Tuning a minibinder against a DjlA-like domain from Fulvivirga

The target was a Fulvivirga protein containing a co-chaperone DjlA N-terminal domain. Its binding site was mostly helical, mixing aromatic and aliphatic side chains with charged ones.

The target sequence: MNRQLTLIKMYVLLVYADDIIDDKELVVGKRMAEYERITEDSLEREVETLRTIDHALLYKEVLQGMKQLDINIQVRFVAWLSIIANADGFMDEREWQLIYRLYSKDLHLPLADIMLKQKELKQYIKVSQKAA

The starting design, a 65-residue minibinder: LKIFVALEKELNEKEKSKYFKYLISIDDDEDFTDETEFKISKKFLKKYKIKNSEKILKKLKKLLQ

A model of the two together, with the target as the first chain:
């Protein structure tokens, strides 16, 4: 639950930064939840609660939660954010700056590992969409 | 991805953030061989007019060998 809650917090920071919600980001978010074994009901409940939290505080909670996880999981979660942010082919400046700050400045994660994981996760999305 | 990693090490913080954005936007269907990484890196250096790009390209070209 701790890793899943941390991921949902990251998702809220990225997707619910303002009141403008992109449908394509929501679709990718559902794929992320399936992969990470987060039920739709749990995701909806946690998002509604987390949207009320100050985003500066929420970011600090994300950092604390991420630092308790293995580096491979941290890389995977950042890779999910990059896929979501690029869901419609246009990455909002605020979104990619958030992701860059998180992975590079605060967590010091390797770019190459994030790129490799992003490629792997994108393949999962393609296969899941085709099967559905 | 040794070429991409080598280029990243040559960039300052502002250039690194632009490089991250550039790299995560690449089409996933492409295989990243050393040659394609070098080609992509060369395009990035030219597009963003990176200082010392010729010196950097020499370093990257040595990794192809």
């Amino acid at each position: 639950m701790n890793r899943q809650l941390t991921l949902i917090k990251m998702y809220v920071l990225l997707v619910y930064a303002d009141d403008i919600i992109d449908d394509k980001e929501l679709v990718v978010g559902k794929r992320m939840a399936e992969y990470e074994r987060i039920t739709e009901d749990s995701l909806e409940r946690e998002v509604e609660t987390l949207r009320t939290i100050d985003h500066a505080l929420l970011y600090k909670e994300v950092l604390q939660g991420m630092k308790q996880l293995d580096i491979n999981i941290q890389v995977r979660f950042v890779a999910w954010l990059s896929i979501i942010a690029n869901a419609d082919g246009f990455m909002d400046e605020r979104e990619w700056q958030l992701i860059y700050r998180l992975y590079s400045k605060d967590l010091h994660l390797p770019l190459a590992d994030i790129m490799l994981k992003q490629k792997e996760l994108k393949q999962y999305i393609k296969v899941s969409q085709k099967a559905a | 991805l040794k070429i991409f990693v080598a280029l990243e090490k040559e960039l300052n913080e502002k250039e690194k953030s632009k490089y991250f954005k550039y790299l995560i936007s690449i089409d996933d269907d492409e295989d990243f061989t050393d040659e394609t990484e070098f080609k992509i890196s060369k395009k990035f250096l030219k597009k963003y007019k990176i200082k010392n790009s010729e010196k950097i390209l020499k370093k990257l070209k040595k990794l192809l060998q």

Each step made one or more swaps in the working design, meaning the best binder so far. All structures and binding effects here came from computation rather than measurement.

The first step was K18Q, in the binder's second helix, where the lysine only grazed the target's W96. Predicted binding was about level with the working design. Glutamine grazed W96 too, and although binder S17 gained a hydrogen bond to target Q97, the swap was not kept.

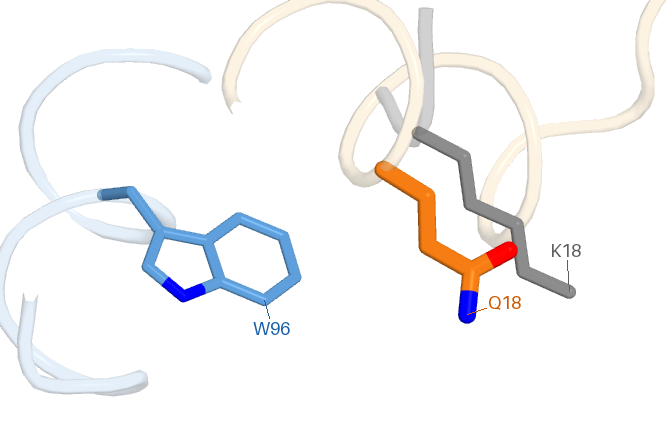
K18Q beside target W96, with the old side chain gray, the new one orange and the target blue. These views use one predicted model apiece and draw its polar contacts as dashes; some don't hold up in repeat predictions, and the text doesn't count them.

Next door, S17Y replaced a serine resting against the target's W96 and Y100. When assessed, it was predicted to outperform the working design, and it was kept. Tyrosine held those contacts, reached target Q97 and hydrogen-bonded to E93. Its ring probably covered surface that serine left bare, while carrying a hydroxyl out to the carboxylate.

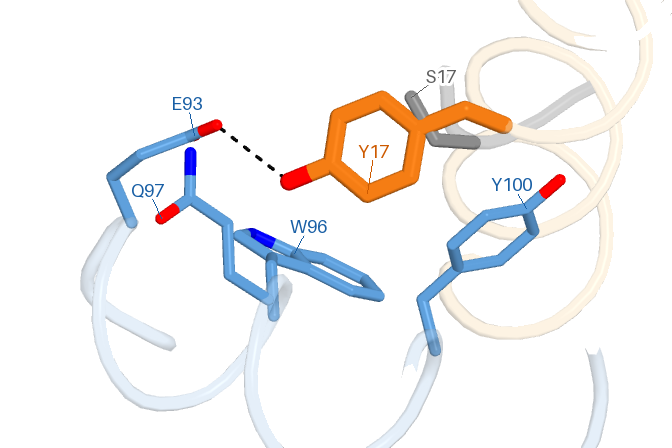
S17Y with target E93, W96, Q97 and Y100.

F32W enlarged a binder loop residue lying on the target's M115. Set against the working design, the variant was a roughly equivalent binder in the prediction. Tryptophan added contact with target K119, but binder D29 lost its backbone hydrogen bond to that lysine, perhaps offsetting the gain. Phenylalanine stayed.

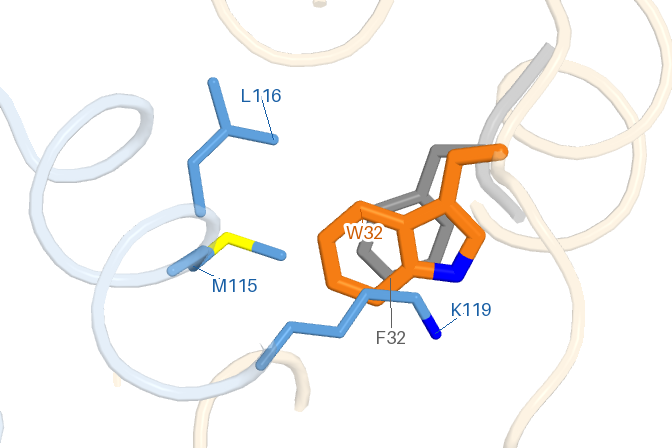
F32W with target M115, L116 and K119.

Y17V exchanged the tyrosine touching target E93, W96, Q97 and Y100 for a short, branched residue. There was reason to expect weaker binding, so it was dropped. Valine lost E93, and binder K21 lost its salt bridge there too, suggesting that reaching this glutamate was part of tyrosine's advantage.

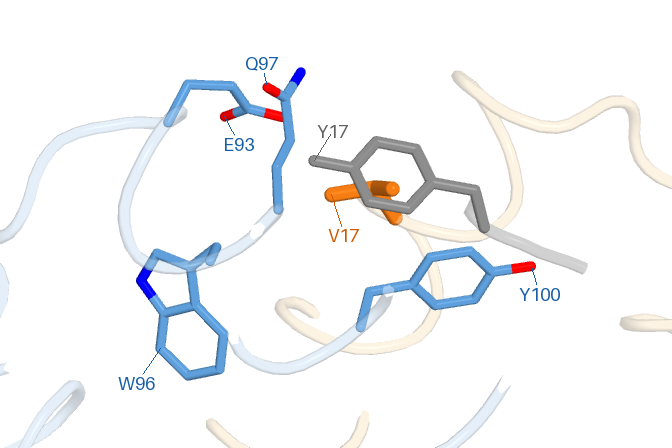
Y17V with target E93, W96, Q97 and Y100.

D29A removed a loop aspartate that made a salt bridge with target K126 and a backbone hydrogen bond to K119. The modelled binder was about on par with the working design, which stood. Alanine merely brushed K119, so those polar links apparently added little, perhaps because water competed for them.

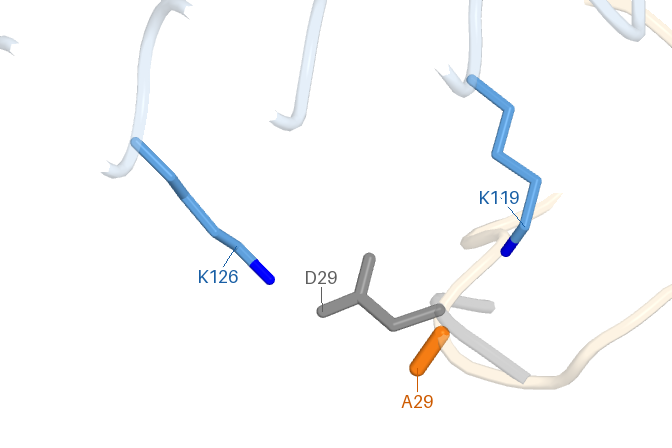
D29A with target K119 and K126.

E13L+Y17S replaced a glutamate hydrogen-bonded to target Y100 and the tyrosine bonded to target E93. The pair was predicted to underperform the working design badly and was discarded. It could not be placed reliably on the target, leaving no contacts to read. Giving up tyrosine plausibly contributed, but the leucine's share was unclear.

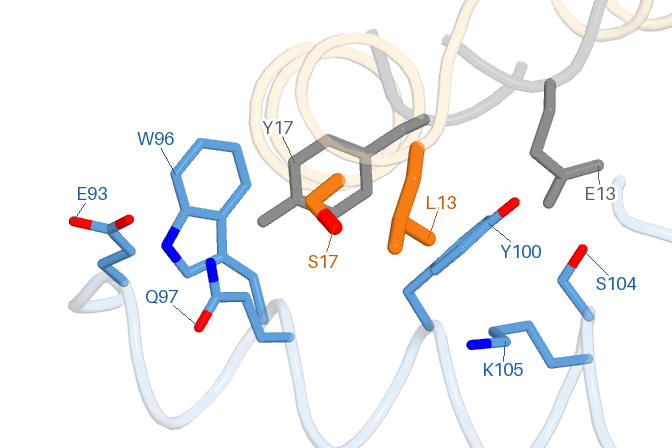
E13L+Y17S with target residues including E93, W96, Y100 and K105.

D28V changed a loop aspartate linked to target K119 by a backbone hydrogen bond. The variant was computed to be a stronger binder than the working design and took its place. Valine itself scarcely met K119, but binder L1, F4 and I26 gained contacts with target D113, A112 and M115, respectively. The benefit may have been indirect, through a shift in how the binder sat.

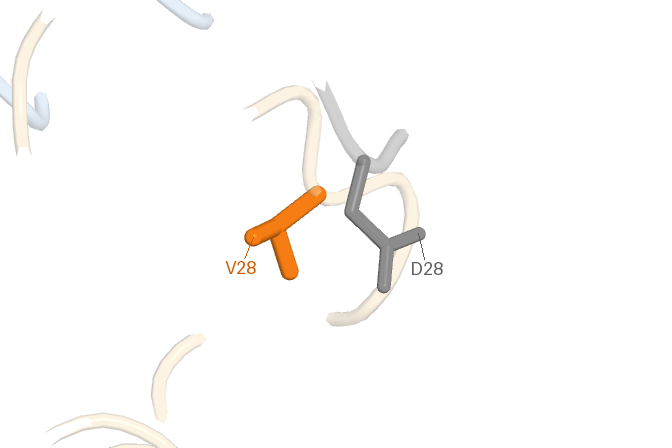
D28V, with no target residue near enough to draw.

F20H altered a second-helix phenylalanine nestled among target W96, I99, Y100, Y103 and L111. There was reason to expect much weaker binding, and phenylalanine stayed. Histidine made a hydrogen bond to Y103 but lost I99. A smaller, more polar ring probably suited this greasy pocket poorly, even with the extra bond.

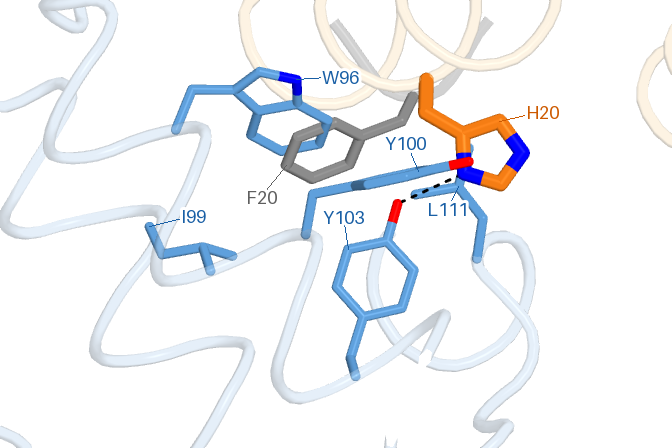
F20H with target W96, I99, Y100, Y103 and L111.

L23A+I24L changed neighbors in the same helix. The leucine had touched target L111 and M115, and the isoleucine S82, W96 and Q118. Predicted binding was tighter, and the pair joined the working design. A23 kept only M115, while L24 spread across target S82, W96, L111, I114 and M115, with backbone hydrogen bonds to N86 and Q118. Leucine may have fitted this hollow better, with alanine making room, but neither swap was tested alone.

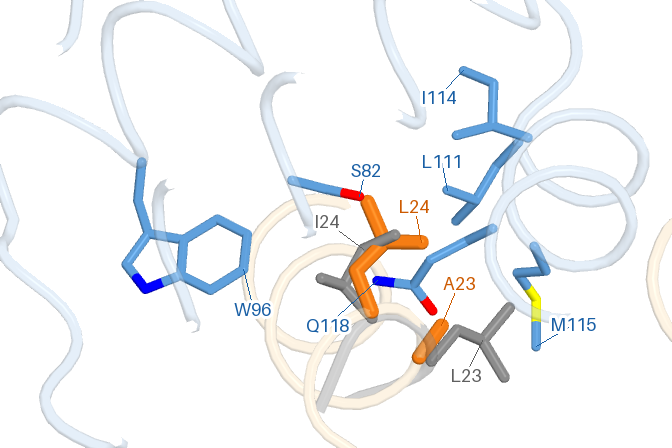
L23A+I24L with target S82, W96, L111, I114, M115 and Q118.

E13Y replaced a glutamate that by now formed a salt bridge with target K105. The binder was predicted to perform much like the working design, so glutamate remained. Tyrosine only skimmed target Y100 and K105, which suggested that the bridge was dispensable.

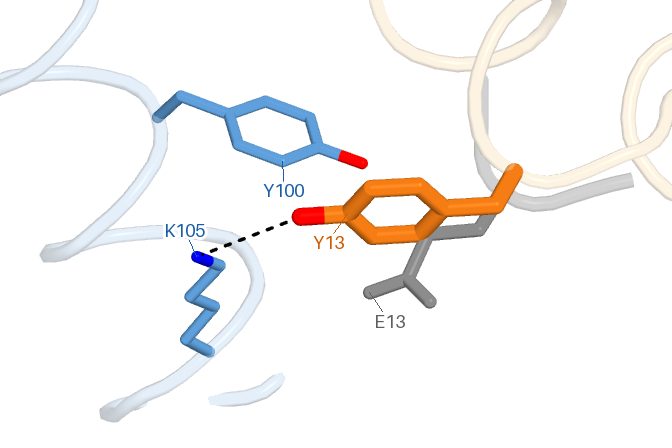
E13Y with target Y100 and K105.

L1M+Y19Q changed the binder's first residue, which lay on target A112, D113 and L116, and a tyrosine against target L111. Beside the working design, this was a far weaker binder in the prediction, and it was set aside. No dependable bound arrangement emerged. Either swap could have disturbed hydrophobic packing, and their effects could not be separated.

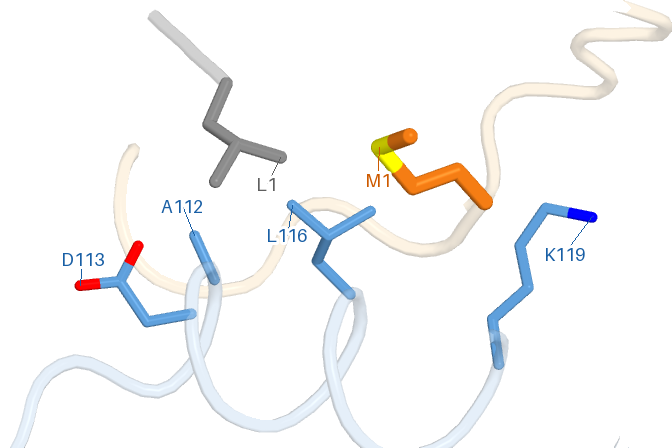
L1M, with the variant laid onto the earlier design's pose, near target A112, D113, L116 and K119.

D29Y put a ring in place of the aspartate linked to target K119 and K126. Binding was expected to be neither clearly stronger nor weaker, and the swap was not kept. Tyrosine hardly reached either lysine. As with alanine, losing the salt bridge seemed to cost little.

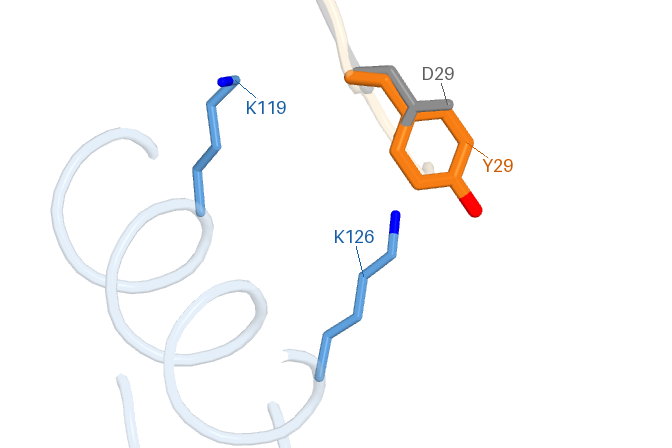
D29Y with target K119 and K126.

L1I swapped the leucine on target A112, D113 and L116 for its isomer. Modelled binding was far looser than the working design's, so leucine stayed. Isoleucine retained only A112. Since both are similarly greasy, shape was the likely issue: branching nearer the backbone may have kept the side chain from lying along the target helix.

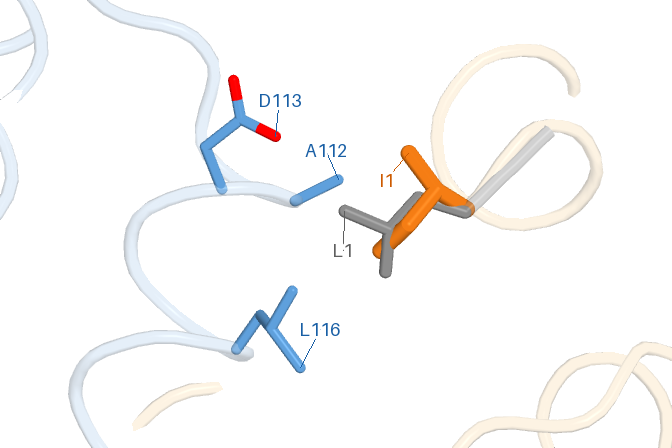
L1I with target A112, D113 and L116.

L24A trimmed the leucine contacting target S82, W96, L111, I114 and M115. On assessment, it was predicted to fall far short of the working design and was dropped. Alanine kept a backbone hydrogen bond to target N86 but none of that packing, probably leaving the hollow unfilled.

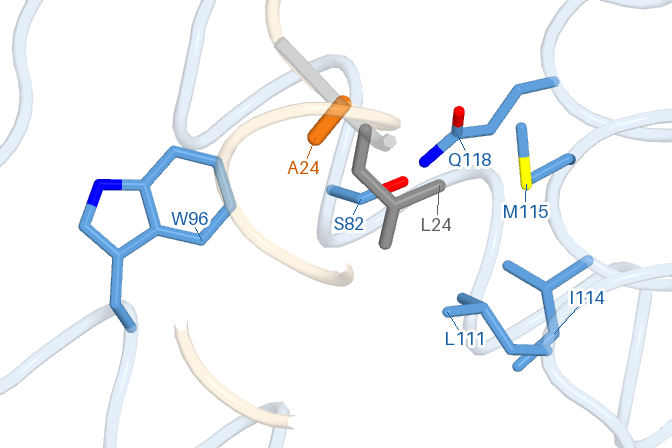
L24A with target S82, W96, L111, I114, M115 and Q118.

F20H+F32Y changed both the ring in the pocket around target I99 and the loop ring on target M115, L116 and K119. The variant was computed to be a much weaker binder than the working design and was not kept. Y32 preserved its position's contacts, while H20 again lost I99 and bonded to target Y103. Given its earlier result alone, F20H was the likelier cause.

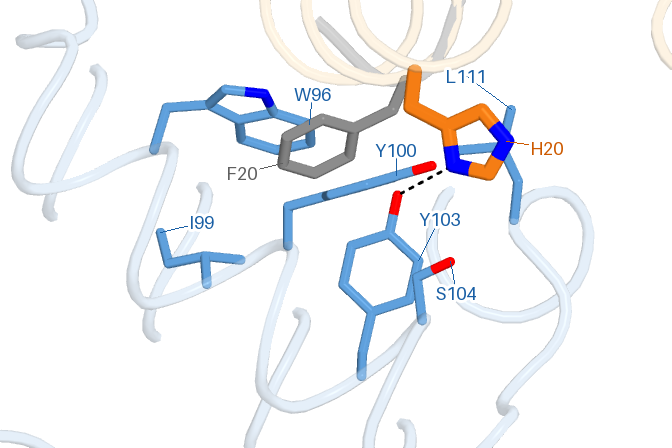
F20H with target W96, I99, Y100, Y103, S104 and L111.

K21R replaced a second-helix lysine that paired with target E93 and leaned on W96. There was reason to expect about the same binding, and lysine stayed. Arginine reproduced both interactions, so either long, positive side chain seemed to serve.

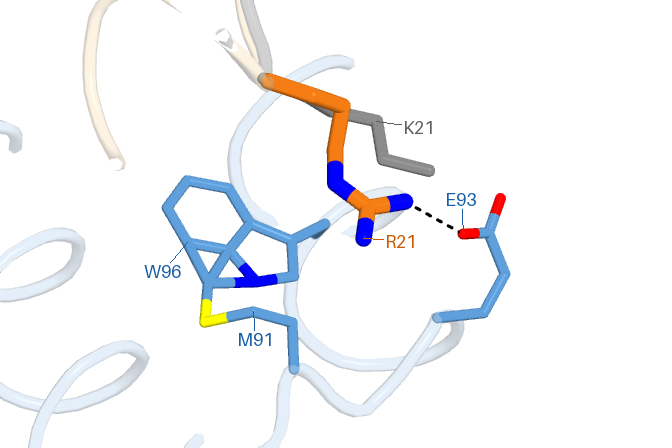
K21R with target M91, E93 and W96.

F20L+S25E changed the pocket phenylalanine and a serine in faint contact with target N86, M91 and W96. Predicted binding was far looser, leaving the working design unchanged. L20 missed target I99. E25 gained hydrogen bonds to N86 and M91, but binder K21 lost its bridge to target E93. An underfilled pocket or the added negative charge could have been responsible.

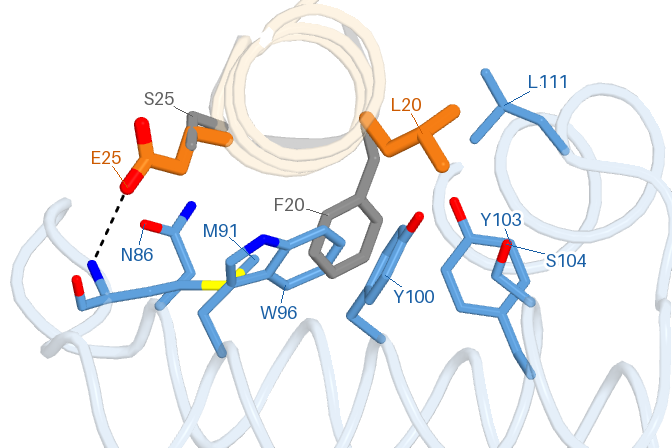
F20L+S25E with target residues including N86, M91, W96, Y100 and Y103.

L1E+L24K put charges in place of the leucine on target A112, D113 and L116 and the leucine in the hollow by target I114. The binder was predicted to underperform the working design by a wide margin and was discarded. Its placement on the target was too uncertain to interpret. Burying charge is costly, a plausible explanation at either position.

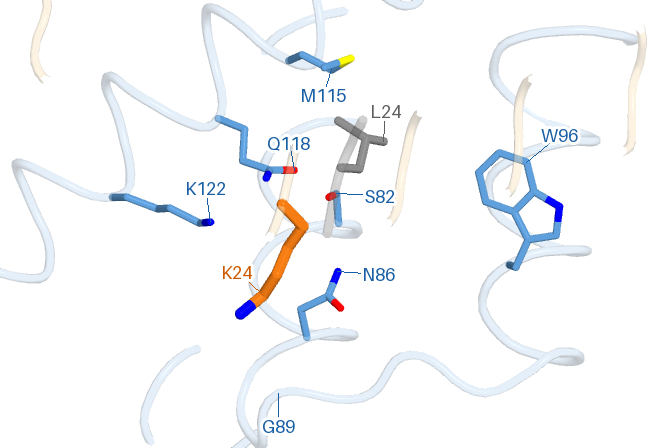
L24K with target residues including S82, N86, W96, M115 and Q118.

F4L+F20E replaced a first-helix phenylalanine on target M115 and the phenylalanine reaching target I99. Set against the working design, the variant was a far weaker binder in the prediction and was dropped. L4 still touched M115, whereas E20 lost I99 and hydrogen-bonded to target Y103. A carboxylate in that oily pocket was a likely liability, though F4L may also have contributed.

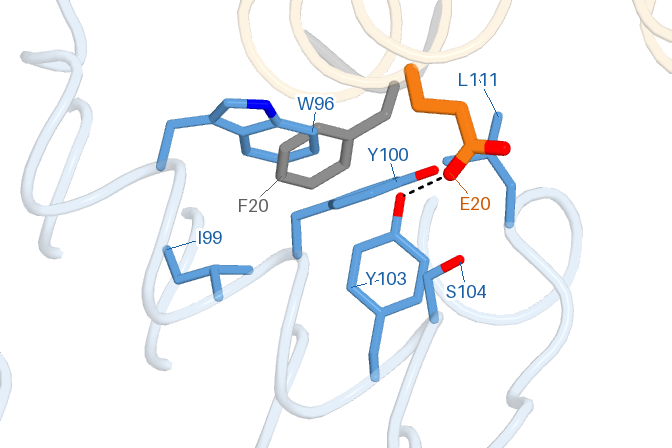
F20E with target W96, I99, Y100, Y103, S104 and L111.

The best design overall carried S17Y+L23A+I24L+D28V. It was predicted to bind far better than the start, with a confidently modelled interface.

Its sequence: LKIFVALEKELNEKEKYKYFKYALSIDVDEDFTDETEFKISKKFLKKYKIKNSEKILKKLKKLLQ

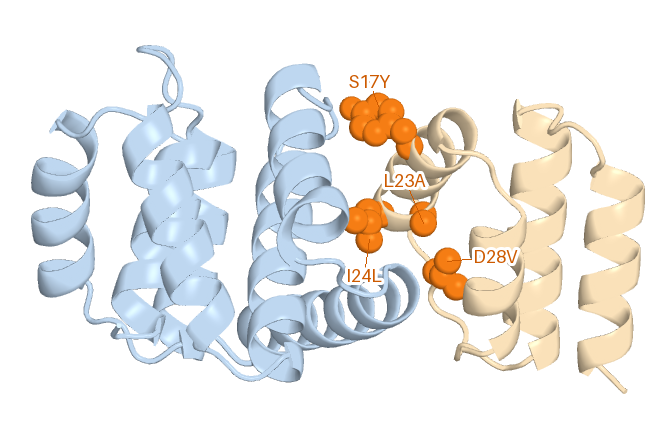
The final complex, with the target pale blue, the binder pale orange and side chains changed from the start as orange spheres.

For this target, the predictions favored well-fitted hydrophobic side chains at binder positions 1, 20 and 24: leucine along target A112, D113 and L116, phenylalanine reaching target I99 among the aromatics, and leucine filling the hollow by target I114, adopted together with alanine at 23. At binder position 17 they favored tyrosine, long enough to hydrogen-bond to target E93, and at 28 valine over aspartate, for less evident reasons.

Binder positions 13, 18, 21, 29 and 32 tolerated the single swaps tried, even where a salt bridge was lost. The changes to avoid, by these predictions, were shrinking 17 or 24, moving the branch point at 1, and putting polar or charged groups at the hydrophobic anchors, even in exchange for a new hydrogen bond.